Scientist: The target is a DsrE family protein from Ferroplasma, with this sequence: MAEKMLIIIISGEKDKTKAMMGLTLAGHLNADTKVIFFGESEKLAASEDPEIGTLIKNLQDKNIIPIACSGYAEKNNIDAKLKEMKMEVRPISAVITDYVSKGYIPITF

The starting minibinder is: NNENSPKDDKELKFLLSKIANAASKGDRETFEKYAKKGRKFFKRQGLSEEFEQFLRVLRRFFLGE

Backbone model:
């Protein structure tokens, strides 16, 4: 049985290697995989870093649409940028709770 | 907090992709070969725990562990 994974990326620009690990992993699991950017990683996602951007695009090509925390994104004025990058921007606590209740296994990078 | 050089970023992308692709194809020899290289590389970065987590998920998903 393929597990349902919820990959939560919290690492920002100063921990880019961790974010790359999580995003690479998510892109190789399965179509049920969910990806969340939460906290400083949202600035990394919005930064137009070429490696991170490529990894996000690879996820989107597989219909894995990353979800970013609306609270952090709005506070830091990057919500519009993240939406332009075709990411969802939602209240993240409700998103995490919902996926965990559906059997998704959370793992943090 | 370690920032990688452009050359390190290229090696990082290659290494992570190579390992994940090998796992997804069930190619245990290639997976273990590059996992060994990754352990050395990420130990120098202070990221051994994170890398072992990356490997553990791939083994569990694709290699029956």
């Amino acid at each position: 049985m393929a597990e349902k994974m919820l990959i939560i990326i919290i690492s920002g620009e100063k921990d880019k290697t961790k974010a790359m690990m999580g995003l690479t992993l998510a892109g190789h699991l399965n179509a049920d995989t969910k990806v969340i950017f939460f906290g400083e990683s949202e600035k990394l996602a919005a930064s137009e870093d070429p490696e991170i951007g490529t990894l996000i695009k690879n996820l989107q090509d597989k219909n894995i649409i990353p979800i970013a925390c609306s609270g952090y994104a709005e506070k830091n004025n990057i919500d519009a940028k993240l939406k332009e990058m075709k990411m969802e921007v939602r209240p993240i606590s409700a998103v995490i709770t919902d996926y965990v209740s559906k059997g998704y296994i959370p793992i943090t990078f | 907090n370690n920032e990688n050089s452009p050359k390190d970023d290229k090696e990082l992308k290659f290494l992570l992709s190579k390992i994940a692709n090998a796992a997804s194809k069930g190619d245990r020899e290639t997976f273990e070969k590059y996992a060994k290289k990754g352990r050395k590389f990420f130990k120098r970065q202070g990221l051994s725990e994170e890398f072992e987590q990356f490997l553990r998920v791939l083994r569990r998903f694709f290699l029956g562990e």

Colleague: All structures and binding outcomes here are computed predictions, not measurements.

Scientist: What does V57W do in the binder's third helix?

Colleague: It is predicted to impair binding. Valine rests against target Leu25 and Leu29, while tryptophan keeps Leu25, leaves Leu29 and reaches Met5, Ile105 and Ile107. The large ring may fit poorly despite its reach. The start remains the working design.

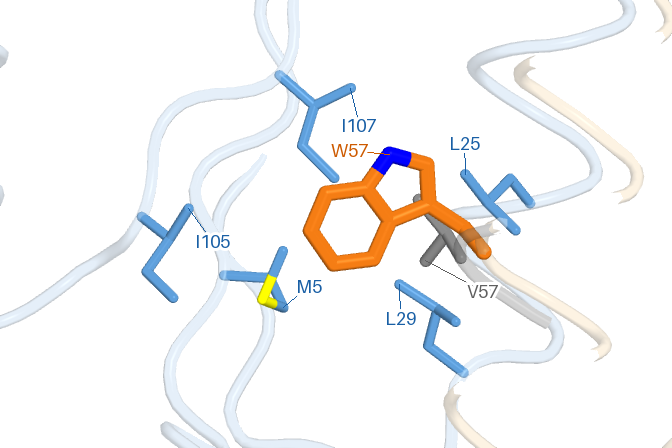
V57W with target Met5, Leu25, Leu29, Ile105 and Ile107, showing the old side chain in gray, the new in orange and target residues in blue. In every panel, a dashed line is a polar contact in that particular model; some don't hold up in repeat predictions, and the text doesn't count them.

Scientist: And F54V with L58Y, in the same helix?

Colleague: Predicted binding is about the same, so neither is kept. Shrinking binder residue 54 preserves contact with target Met21 but trades Thr24 and Leu25 for Phe109. Binder Tyr58 holds target Leu25 and adds His28. The larger side chain might compensate for the smaller.

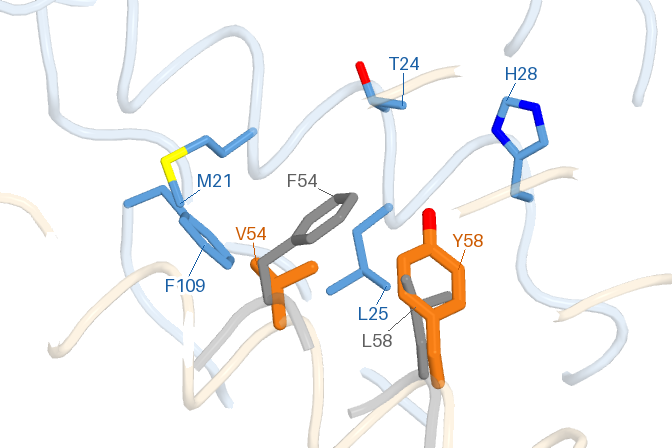
F54V and L58Y with target Met21, Thr24, Leu25, His28 and Phe109.

Scientist: How about N21D in the first helix with L47Q in the third?

Colleague: The predicted effect is neutral, and the working design stands. Binder residue 21 loses its hydrogen bond to target His28. The polar Gln47 stays against target Thr17 and Lys18 but leaves Met21.

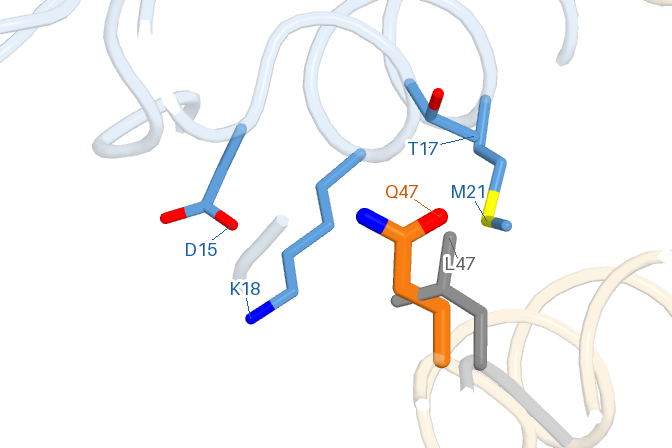
L47Q with target Asp15, Thr17, Lys18 and Met21.

Scientist: What happens with D9N, in the first helix?

Colleague: This mutant is predicted to bind better and becomes the working design. Binder Asp9 forms a salt bridge with target Lys16 but sits near the negative Glu51. Neutral asparagine gives up the bridge and only grazes Glu51, so relief from repulsion probably outweighs the lost attraction.

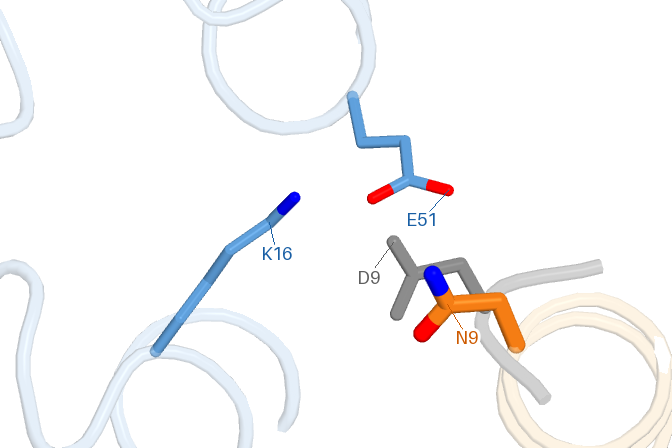
D9N with target Lys16 and Glu51.

Scientist: What about L47Q alone?

Colleague: Predicted binding is weaker, so leucine stays. Glutamine hydrogen-bonds to target Thr17 but loses leucine's contacts with Lys18 and Met21, and binder Lys13 loses a salt bridge to target Glu51. In this background, the new bond apparently doesn't repay those losses.

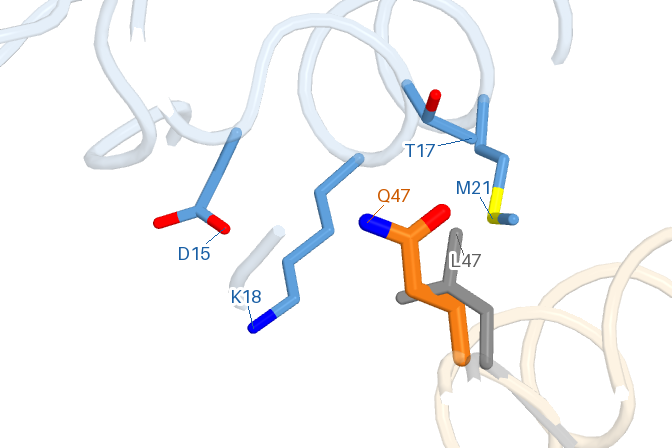
L47Q with target Asp15, Thr17, Lys18 and Met21.

Scientist: And L47Q together with E50D, a helical turn away?

Colleague: The modelled interface improves, and both changes are kept. Binder Gln47 touches target Thr17 and hydrogen-bonds to Asp15. Binder Asp50 retains glutamate's salt bridge to target Lys18 and contact with Met21, though it lies near the like-charged Asp15. Since L47Q alone is unfavorable, E50D makes the difference here, perhaps because the shorter acid fits better beside glutamine.

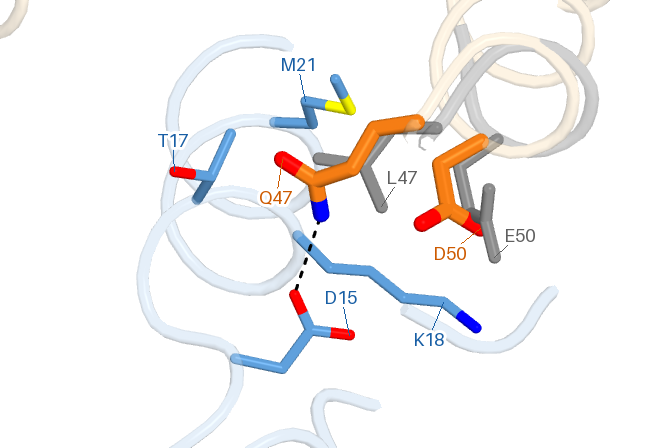
E50D and L47Q with target Asp15, Thr17, Lys18 and Met21.

Scientist: What does N21E do?

Colleague: Predicted binding is essentially unchanged, and asparagine stays. Both side chains only brush target His28 in this background, so the added charge seems to have little to act on.

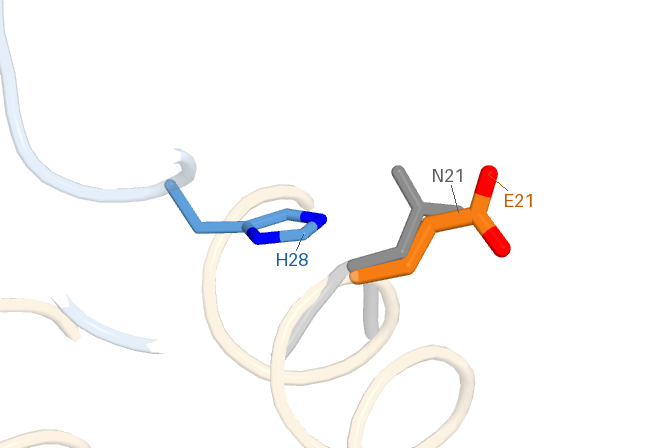
N21E with target His28.

Scientist: Suppose N21E comes with N9D.

Colleague: That mutant is predicted to bind worse and is dropped. Binder Glu21 still just skims target His28, while Asp9 regains the bridge to target Lys16 but lies near the target's Asp49. As N21E alone is neutral, this again points to acidic neighbors disfavoring a negative charge at binder position 9.

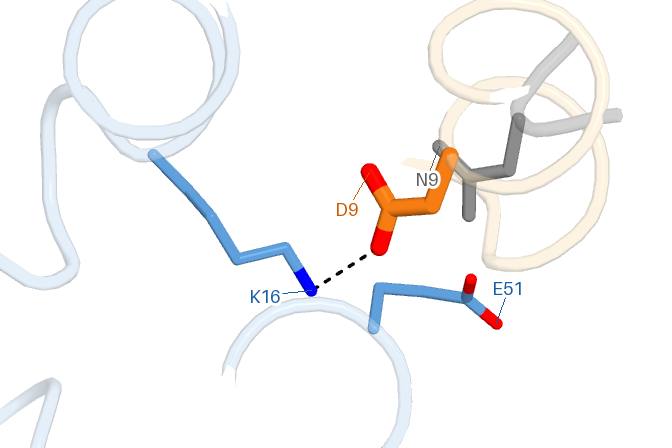
N9D with target Lys16 and Glu51.

Scientist: How does N1F, at the binder's tip, fare with D50E?

Colleague: The modelled interface deteriorates sharply, so neither is kept. Binder Asn1 grazes target Glu13, whereas phenylalanine finds no lasting partner. Binder Glu50 keeps the bridge to target Lys18 but loses Met21, and binder Gln47 loses its bond to target Asp15. That fits a preference for the shorter acid beside Gln47, although N1F could also contribute.

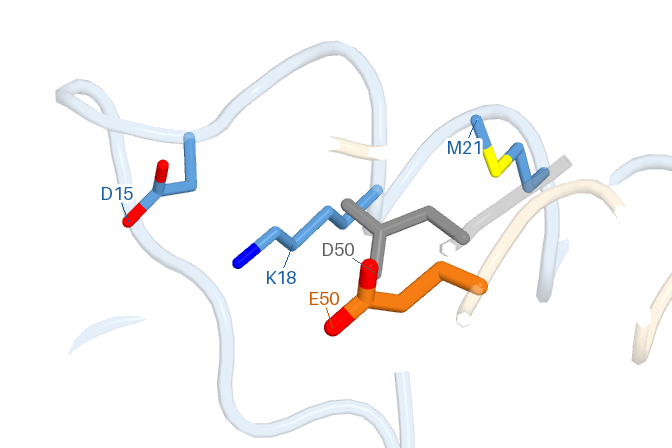
D50E with target Asp15, Lys18 and Met21.

Scientist: What about F42D, in the second helix?

Colleague: Predicted binding is far weaker, and phenylalanine stays. Its ring lies against target Thr17 and Met21, while aspartate makes no stable contact with the target. A small charged group presumably leaves this largely nonpolar patch uncovered.

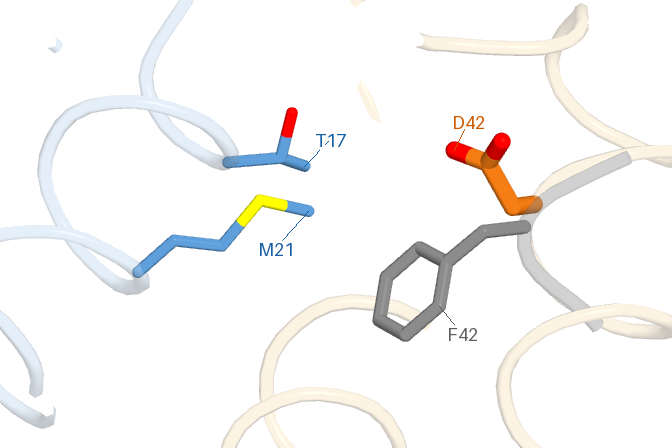
F42D with target Thr17 and Met21.

Scientist: And L12G in the first helix with Q45L in the second?

Colleague: The predicted effect is strongly positive, and both join the working design. Binder Leu12 sits against target Thr17 and Met20, whereas glycine hardly reaches Thr17. Binder Leu45 also brushes that threonine, where glutamine had no steady contact. Meanwhile the binder's N-terminal loop settles in: its Glu3 meets target Lys14, and its Asn4 makes a backbone-to-backbone hydrogen bond with Lys14 and touches target Asp15. Removing Leu12 may make room for the loop, but neither change can be credited alone.

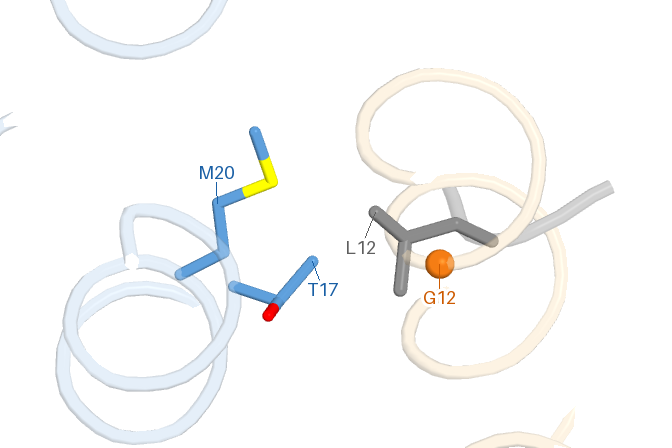
L12G with target Thr17 and Met20.

Scientist: What comes of S17T in the first helix with F62Y in the third?

Colleague: The mutant is predicted to bind about as well, and isn't kept. Binder residue 17 only skims target Thr24 either way. Binder Phe62 leans on target His28 and Leu29, while tyrosine touches Asn30 and hydrogen-bonds to the backbone of His28 and Asn30. That may be an even exchange of nonpolar contact for polar bonds.

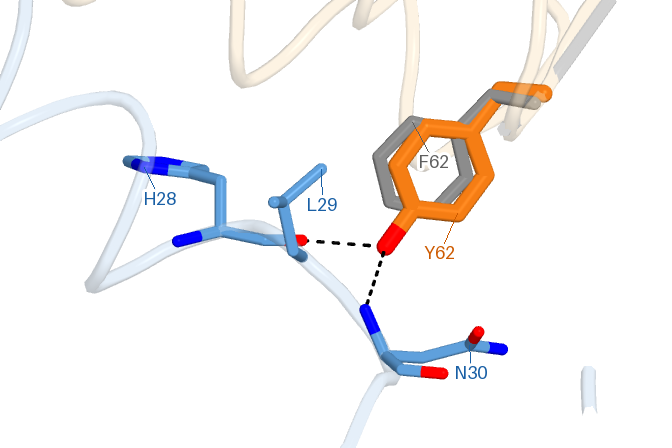
F62Y with target His28, Leu29 and Asn30.

Scientist: What does F42V do?

Colleague: Its predicted effect is negative, so Phe42 remains. Valine scarcely reaches target Thr17 and Met21, and the binder's loop loses its hold on target Lys14 and Asp15. Taken with F42D, this suggests the position needs size as well as nonpolar character.

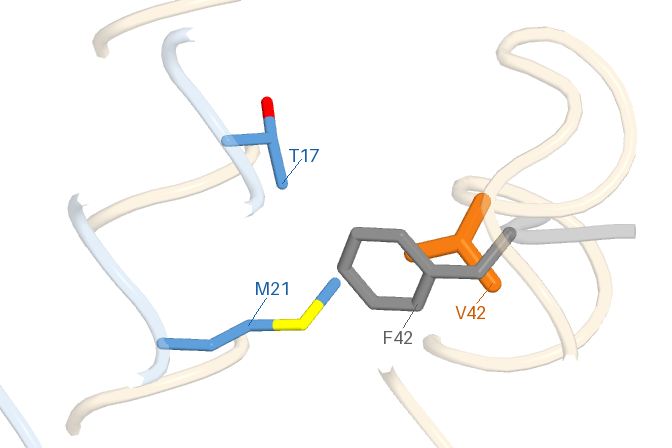
F42V with target Thr17 and Met21.

Scientist: How about V57A and F61N, both in the third helix?

Colleague: Predicted binding holds level, leaving the working design as it is. Alanine keeps target Leu25 but loses Leu29. Binder Phe61 contacts target Glu3, Leu29 and Ala31, while asparagine keeps Leu29 and hydrogen-bonds to Glu3 and the Asn30 backbone. Those bonds may offset the lost bulk.

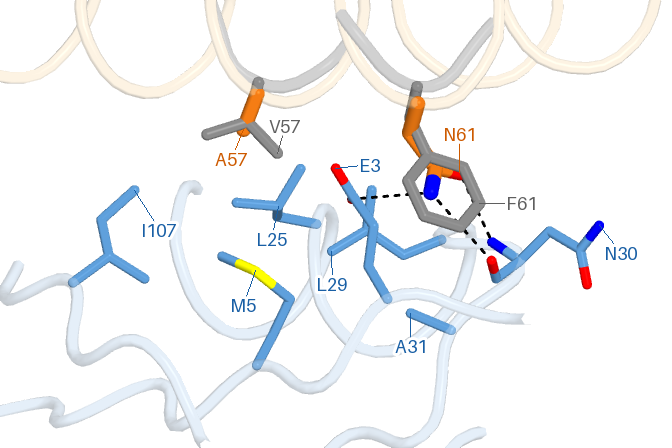
F61N and V57A with target Glu3, Met5, Leu25, Leu29, Asn30, Ala31 and Ile107.

Scientist: And L16D in the first helix with Q47D?

Colleague: There is little predicted effect, and neither is adopted. Binder Leu16 contacts target Met20 and Met21, while aspartate touches Met21 and Thr24 and bonds to the Met21 backbone. Binder Asp47 keeps glutamine's hydrogen bond to target Thr17 and contact with Lys18. The contacts don't clearly explain why a charge is tolerated beside the methionines.

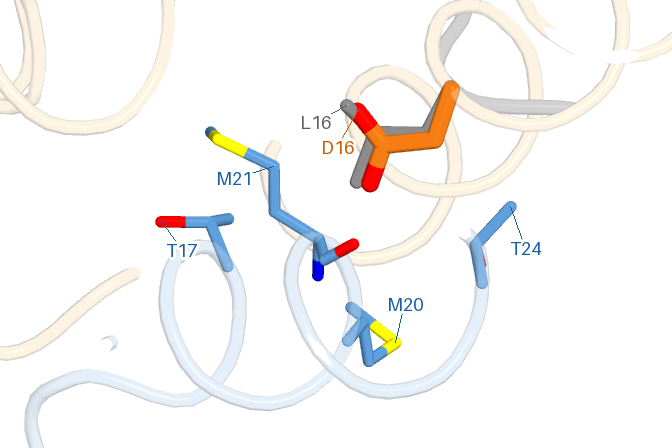
L16D with target Thr17, Met20, Met21 and Thr24.

Scientist: What about E3Q, in the binder's loop?

Colleague: Predicted binding stays much the same, so glutamate remains. Either side chain rests against target Lys14, suggesting that this contact doesn't depend on charge.

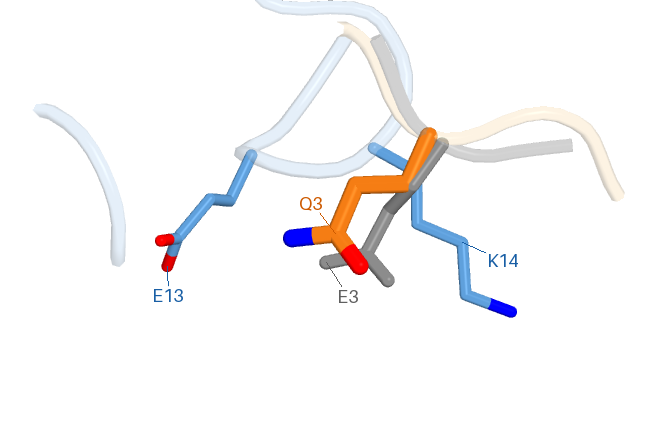
E3Q with target Glu13 and Lys14.

Scientist: And N4D in that loop with A20L in the first helix?

Colleague: The pair is predicted to impair binding severely and is dropped. Aspartate keeps asparagine's contacts with target Lys14, Asp15 and Thr17 and adds bonds to the backbone of Lys16 and Thr17. Leucine, like alanine, meets target His28. However, binder Asn21 loses its bond to that histidine, and binder Asn9 and Lys13 leave target Met20. Leucine's bulk might displace the helix, or the new charge might be unwelcome near target Asp15, but this mutant can't separate them.

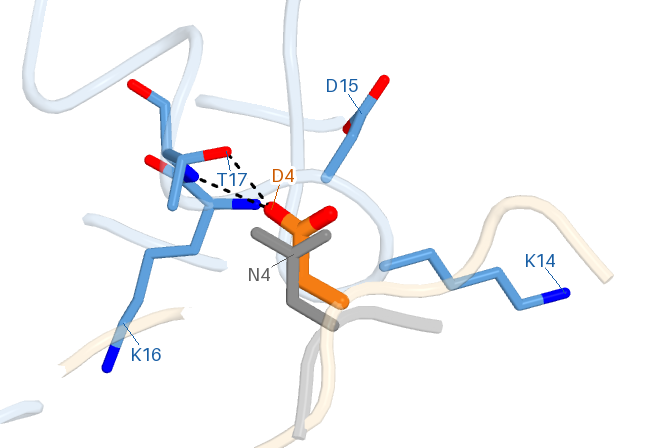
N4D with target Lys14, Asp15, Lys16 and Thr17.

Scientist: Which design comes out best overall?

Colleague: The one carrying D9N, L12G, Q45L, L47Q and E50D, which is predicted to bind far better than the start, with a confidently modelled interface: NNENSPKDNKEGKFLLSKIANAASKGDRETFEKYAKKGRKFFKRLGQSEDFEQFLRVLRRFFLGE

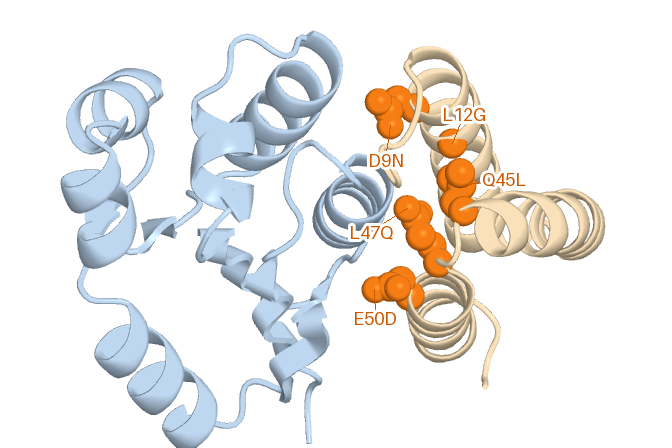
The final complex, with the target pale blue, the binder pale orange and side chains that differ from the start as orange spheres.

Scientist: So what does this target want from a binder?

Colleague: The predictions favor nonpolar cover for the target surface around Met21, Leu25 and Leu29, supplied by binder Phe42, Phe51, Phe54, Val57 and Leu58. Position 42 does best with its large ring, rather than valine or aspartate, while tryptophan at 57 is best avoided. Binder positions 61 and 62 tolerate hydrogen-bonding side chains in the pairs tried.

Around that core, they favor neutral asparagine over an acid at binder position 9, and Gln47 paired with a short Asp50 that bridges to target Lys18. They also favor Gly12 with Leu45, with the binder's loop lying against target Lys14 and Asp15. They disfavor N1F with D50E and N4D with A20L, the latter despite its extra hydrogen bonds to the target's backbone.